# A minibinder against the helical face of VapC

The surface covered by this binder lies on the ribonuclease VapC from Betaproteobacteria. It is mostly helical, with hydrophobic side chains bordered by charged ones. All structures and binding outcomes described here were computed, not measured.

Target sequence: MYLLDTNVVSELRKGPRANEGVVSFFAALKPEDIYLAVQTIGELRRGLDTIRGRDDEDQASRVEAWLDLIVTDHAARILGFDLDCAQVWGRLLSPNPRRPIDKQIAAIGLIYNLTVVTRNTADFARTGVRLLNPFT

Starting 87-residue minibinder: GFSKEQLEKIEESEKKLKEFARILLGILIIMVAAGLDPPNSPFQPPDPDDSKGWPQFDNVDEIEEFGEGMRARLLERHLDNVKKELQ

Predicted starting complex, target first:
Amino acid sequence: MYLLDTNVVSELRKGPRANEGVVSFFAALKPEDIYLAVQTIGELRRGLDTIRGRDDEDQASRVEAWLDLIVTDHAARILGFDLDCAQVWGRLLSPNPRRPIDKQIAAIGLIYNLTVVTRNTADFARTGVRLLNPFT
Amino acid sequence: GFSKEQLEKIEESEKKLKEFARILLGILIIMVAAGLDPPNSPFQPPDPDDSKGWPQFDNVDEIEEFGEGMRARLLERHLDNVKKELQ
């Protein structure tokens, strides 16, 4: 079961030139095994807010519909950051407080026993979370 | 040919991927529309290959069409994988 990082999804923006390993990963997935961190929802909401700040209300309304679909129709796939996660996160920060958001995601991955799917495995290497880099 | 049970497994797998691909499509559309590519994401370090930029679109219809193209390619490859594993 996998916790998906947005940098892997963003590779698909390259269309036919997208990394073959990333495309193969998504094509071979069992969709029921995929989860998102609540921090990813925050990142997506920040993006919507940026669009609204540009006075592009038509685009903002269309993009908000997609965020609403993710949040409401797929709520069971979105993992929160609760007290157990916070205790793990504090331990991950003790040796090195850098990249606190990545360490929050790692804490979720540890608590829920998930593999974090990311290009940036070095950023997670000392957390003990299982990692998959699909890039080839 | 495929047996009845194998055809049912192919159909079930297609339905599951279509559902999941809408999540991926939604994430991708939001990221493209907002310019949330590396290095703009707090969850992603800069990547020189990704610095070549996002596609530029004039409107949401173009963004959605681009995303549906990605979804169609993933679905096609997924179905090929499922069919190969059943044979």

Each round mutated the current lead, initially the starting design. Mutated positions always belong to the binder.

## Round 1: I23->F

I23, in the binder's first helix, rested against target H74. The model suggested that I23->F left affinity about where it was. The ring also reached target L36, I70 and R77, but these contacts brought no clear benefit, and the mutation was set aside.

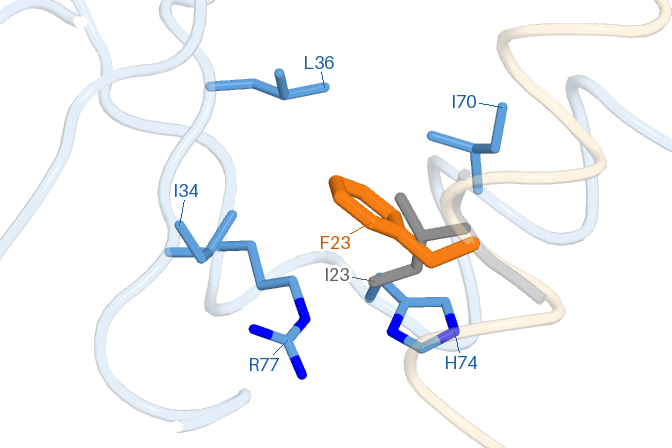
I23->F near target I70, H74 and R77, with the old side chain gray, the new one orange and target residues blue. In every panel, a dashed line is a polar contact in that particular model; some don't hold up in repeat predictions, and the text doesn't count them.

## Round 2: L25->E/L74->Y

L25 lay against target W66, and L74, in the second helix, against target V23 and F26. The variant was predicted to engage VapC less strongly than the current lead did. It could not be placed reliably, but a charge beside tryptophan or a crowded tyrosine could have been responsible.

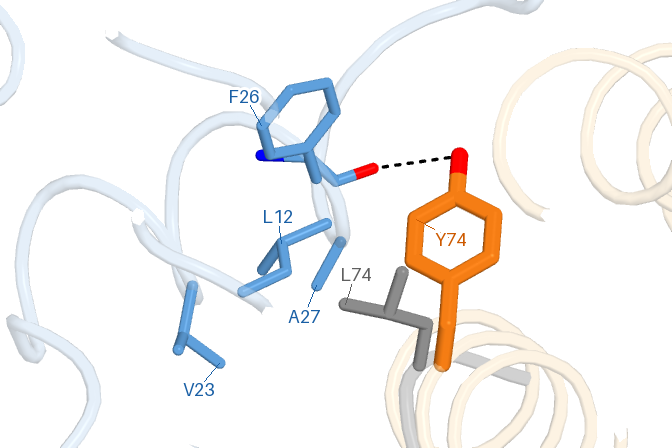
L74->Y near target V23 and F26.

## Round 3: E64->K

E64 formed a salt bridge with target R62 and a hydrogen bond to target W66. Following E64->K, the modelled complex showed severely impaired binding. Its geometry was uncertain, but reversing the charge probably turned attraction to R62 into repulsion.

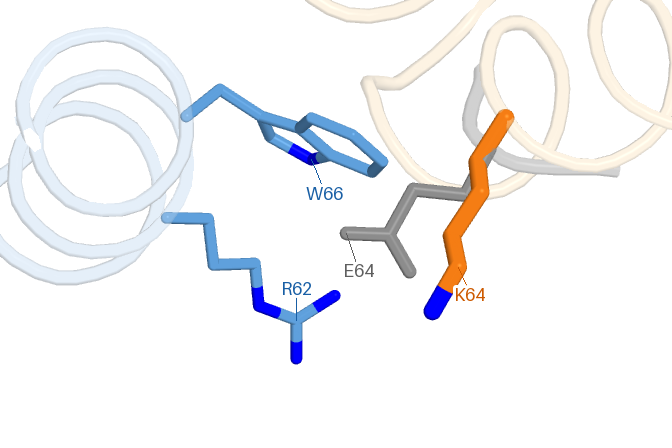
E64->K beside target R62 and W66.

## Round 4: E19->K/A33->L/H78->F

E19 grazed target H74, the A33 backbone hydrogen-bonded to target R54, and H78 bonded to the backbone of target A27. Predicted binding after these mutations was much weaker. No dependable pose emerged to show why.

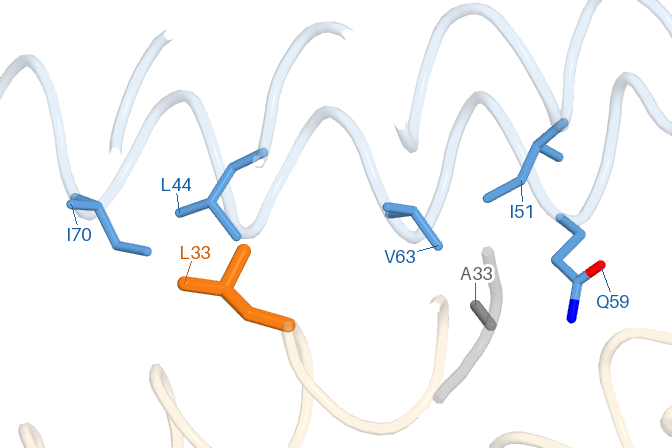
A33->L, overlaid on the earlier design's pose, near target I51, Q59 and V63.

## Round 5: I23->F/P38->D/P55->V

I23 touched target H74, while the loop prolines P38 and P55 brushed target S10 and R13, respectively. The new sequence was predicted to bind more tightly and became the current lead.

F23 repeated its earlier contacts, D38 lay loosely by target T50 and R54, and the V55 backbone hydrogen-bonded to target R13. Since I23->F alone had been neutral, the loop mutations probably contributed. Replacing proline frees a backbone amide to donate a hydrogen bond, although neither loop mutation was tested separately.

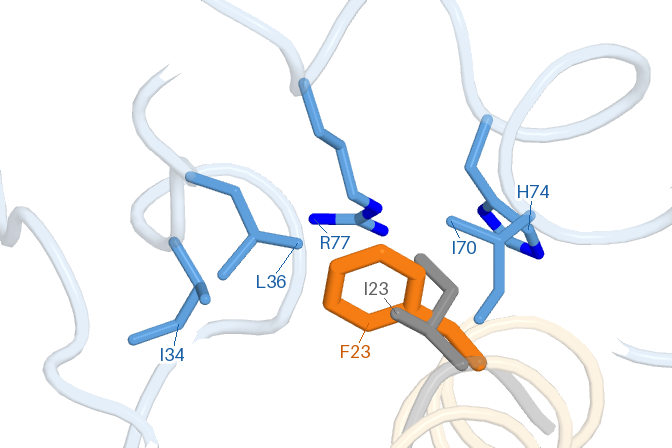
I23->F among target L36, I70, H74 and R77.

## Round 6: I30->M/N40->Q/R73->S

I30 sat among target L44, V63, W66 and L67, while N40 and R73 made hydrogen bonds with target R46 and G15, respectively. The model suggested lower affinity than before. M30 kept the same neighbours, but Q40 and S73 lost those bonds, which may explain the decline.

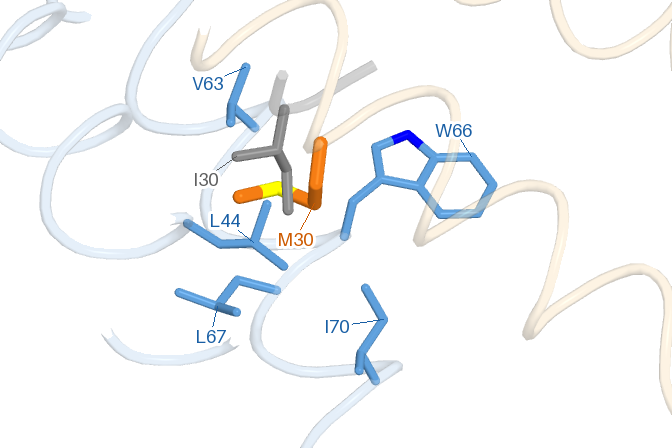
I30->M among target L44, V63, W66 and L67.

## Round 7: F23->M/F43->D/H78->F

F23 covered the patch around target H74, loop residue F43 met target E43 and L44, and H78 bonded to target A27. In the prediction, this variant engaged VapC about as strongly as the current lead, which was retained. M23 kept most of its patch, D43 made no lasting contact, and F78 touched A27 without the hydrogen bond. The lost interactions therefore seemed dispensable in this combination.

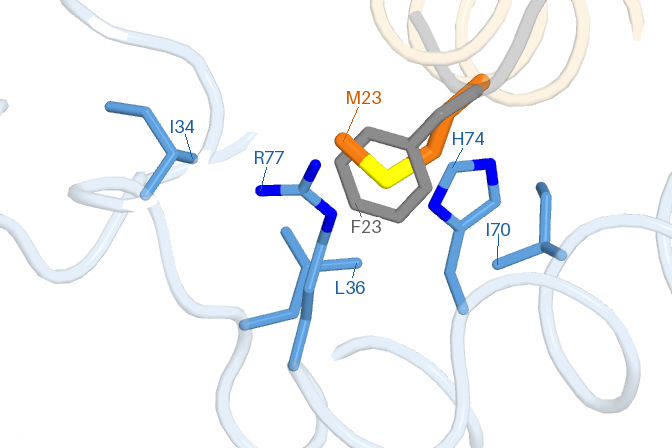
F23->M near target I70, H74 and R77.

## Round 8: L28->R/L36->M/D38->A

L28 lightly touched target V9, L12 and R13. In the binder's loop, L36 made a backbone hydrogen bond to target R54, with D38 nearby. Following the mutations, computed binding was greatly impaired. The pose was unresolved, but arginine would plausibly be unwelcome between hydrophobic residues and the positive R13.

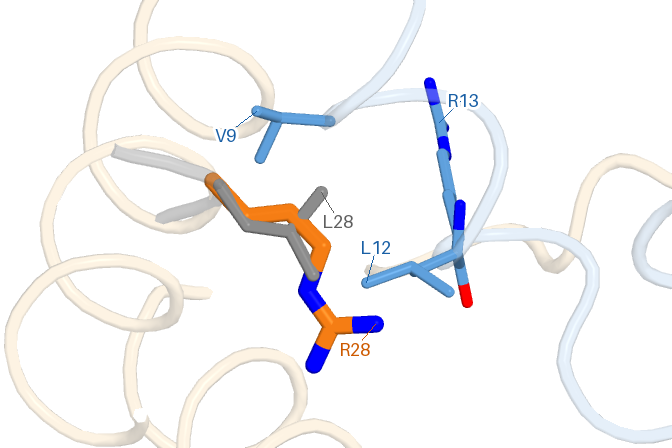
L28->R beside target V9, L12 and R13.

## Round 9: F66->I

F66, in the second helix, leaned on target L12, R13 and G15. Predicted binding after F66->I was weaker. Isoleucine only skimmed R13 and G15, and binder V55 lost its hydrogen bonds to R13, suggesting that the ring had also supported the loop.

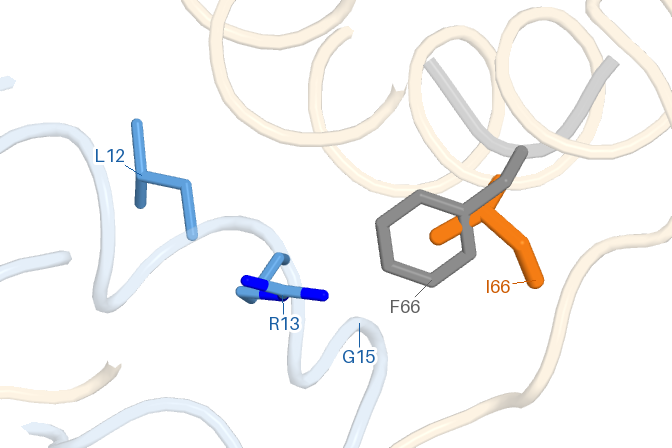
F66->I near target L12, R13 and G15.

## Round 10: R22->L/V32->K

In the first helix, R22 brushed target W66 and L69, and V32 rested on target R13. The mutated sequence bound far more loosely in the model. L22 settled against W66, but K32 put a positive charge beside R13, and that repulsion likely outweighed any added packing.

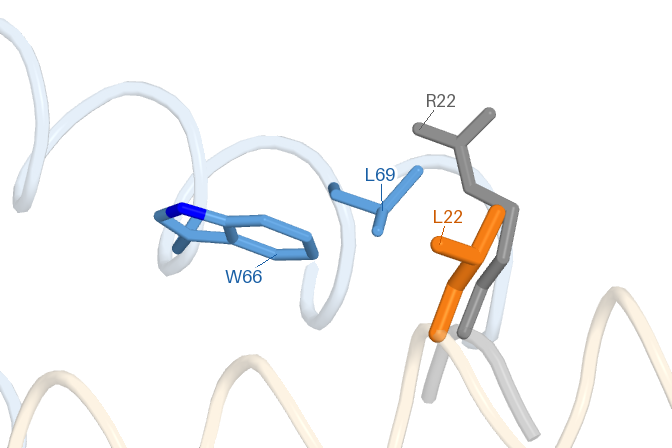
R22->L beside target W66 and L69.

## Round 11: A33->L/A34->T

Both alanines, at the end of the first helix, made backbone hydrogen bonds to target R54, and A34 also touched target G47. The model left affinity roughly unchanged, and the pair was not kept. L33 reached target Q59 and V63, and T34 met target G47 and I51. This corner apparently had room, making A33->L a less likely sole cause of the loss in round 4.

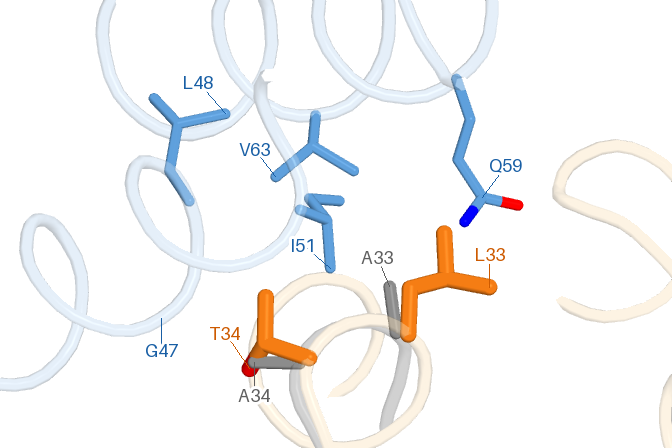
A33->L/A34->T near target G47, I51, Q59 and V63.

## Round 12: F23->G/I30->V/A33->Q

F23 and I30 occupied the patches around target H74 and W66, and A33 bonded to target R54. The variant was predicted to engage VapC less strongly than the current lead. G23 made little contact, and V30 no longer reached target W66 or L67. A hydrogen bond from Q33 to target Q59 apparently could not repay the lost packing.

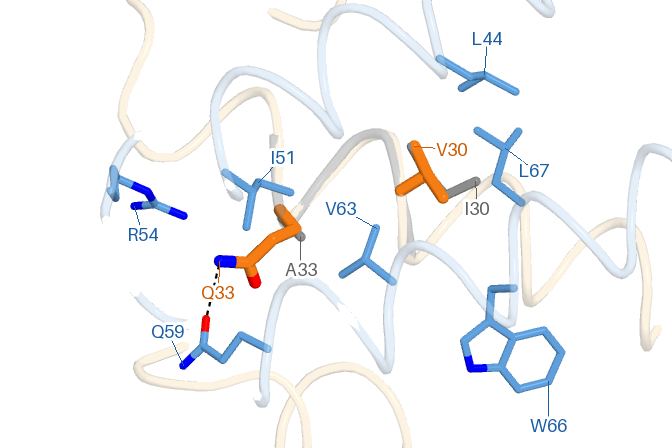
I30->V/A33->Q near target L44, Q59, V63 and W66.

## Round 13: L17->Y

L17, in the first helix, only just reached target P31. Following L17->Y, the complex showed greatly improved predicted binding, and this variant became the current lead. Tyrosine lay against P31 and hydrogen-bonded to the backbone of target F26. Its long ring and terminal hydroxyl probably supplied reach and polarity that leucine lacked.

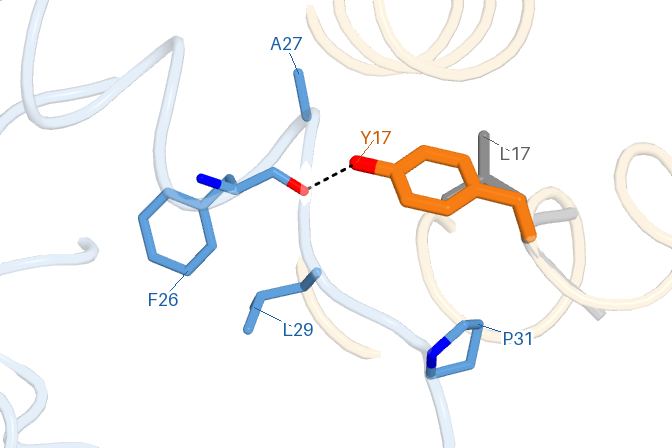
L17->Y beside target F26 and P31.

## Round 14: Y17->V

Y17 spanned target P31 and the F26 backbone. Computed binding after Y17->V was much weaker. Valine lost the hydrogen bond and scarcely met P31, supporting the idea that an aliphatic side chain was insufficient here.

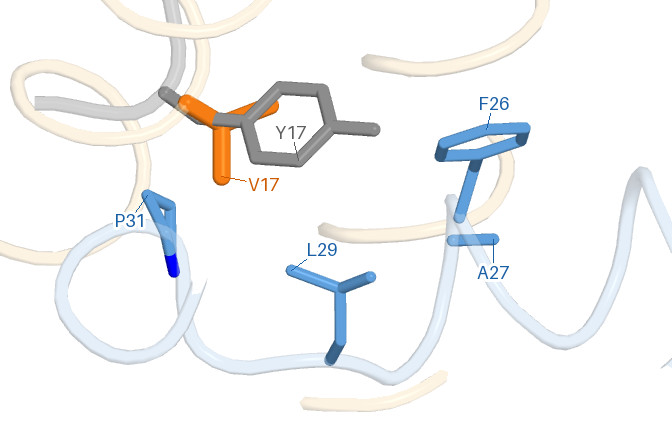
Y17->V beside target F26 and P31.

## Round 15: L28->F/R71->M

L28 now contacted target V9 and R13, whereas R71, in the second helix, had no consistent partner on VapC. The sequence with both mutations was predicted to bind more tightly and became the current lead. F28 added contact with target L12, which M71 merely grazed. Fuller hydrophobic packing by the ring is a plausible reason, though the two mutations were not separated.

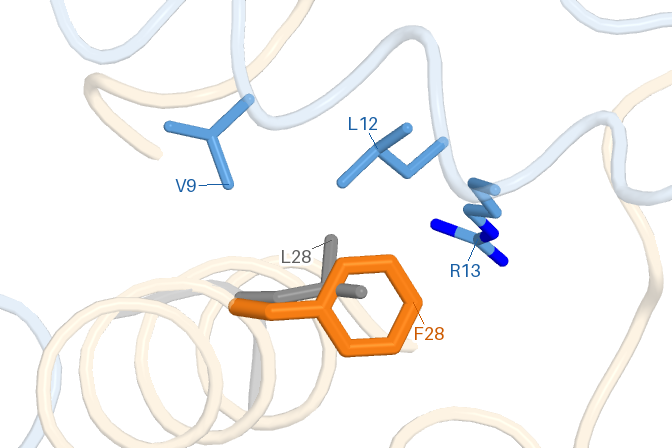
L28->F among target V9, L12 and R13.

## Round 16: Y17->L/L24->F/G26->I

Y17 bonded to the backbone of target F26, L24 touched target V9 and F26, and binder G26 lay near target W66 and I70. The model suggested far lower affinity. F24 reached target L4, L29 and I34, and I26 pressed against W66 and I70, but L17 lost the hydrogen bond. Given round 13, removing tyrosine may have been enough, though crowding could have contributed.

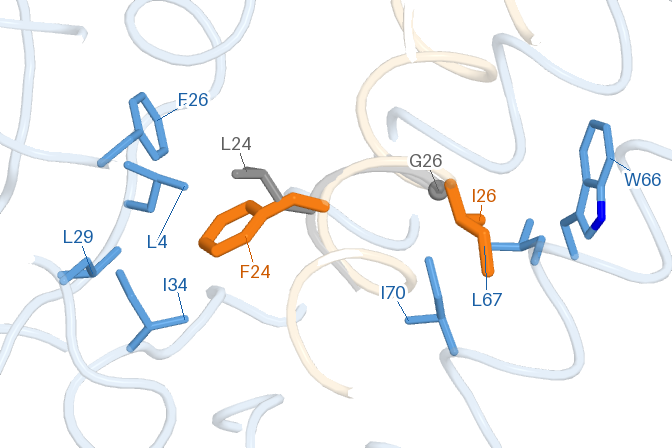
L24->F/G26->I near target F26, I34, W66 and I70.

## The final design

The best design came from round 15 and carried L17->Y/I23->F/L28->F/P38->D/P55->V/R71->M. Its interface was confidently modelled, and its predicted binding was far stronger than that of the starting design.

Final sequence: GFSKEQLEKIEESEKKYKEFARFLLGIFIIMVAAGLDDPNSPFQPPDPDDSKGWVQFDNVDEIEEFGEGMMARLLERHLDNVKKELQ

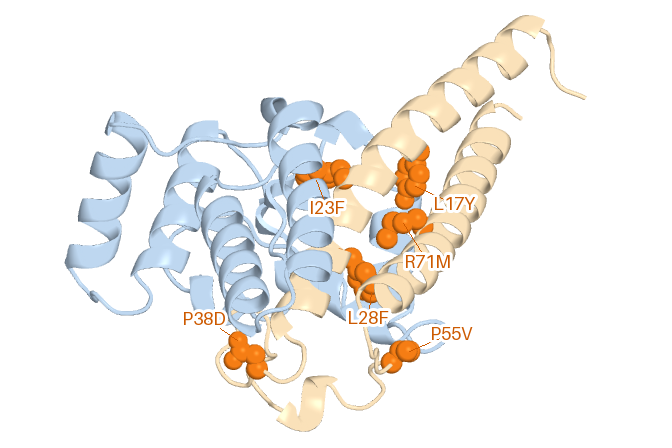
The final complex, with the target pale blue, the binder pale orange and side chains that differ from the start as orange spheres.

## What VapC wants from a binder

The predictions most clearly favor tyrosine at binder position 17, reaching target P31 and the F26 backbone; glutamate at 64, facing target R62 and W66; and phenylalanine at 66, against target R13 and G15. Less directly, the combined mutations favor sizeable hydrophobic residues at binder positions 23, 28 and 30, and a backbone at 55 free to bond with target R13.

The predictions disfavor positive charge near target R62 and probably near target R13, as well as smaller aliphatic replacements for the binder's rings at 17 and 66. Added bulk at binder positions 23, 33 and 34 was tolerated, but did not by itself improve predicted binding.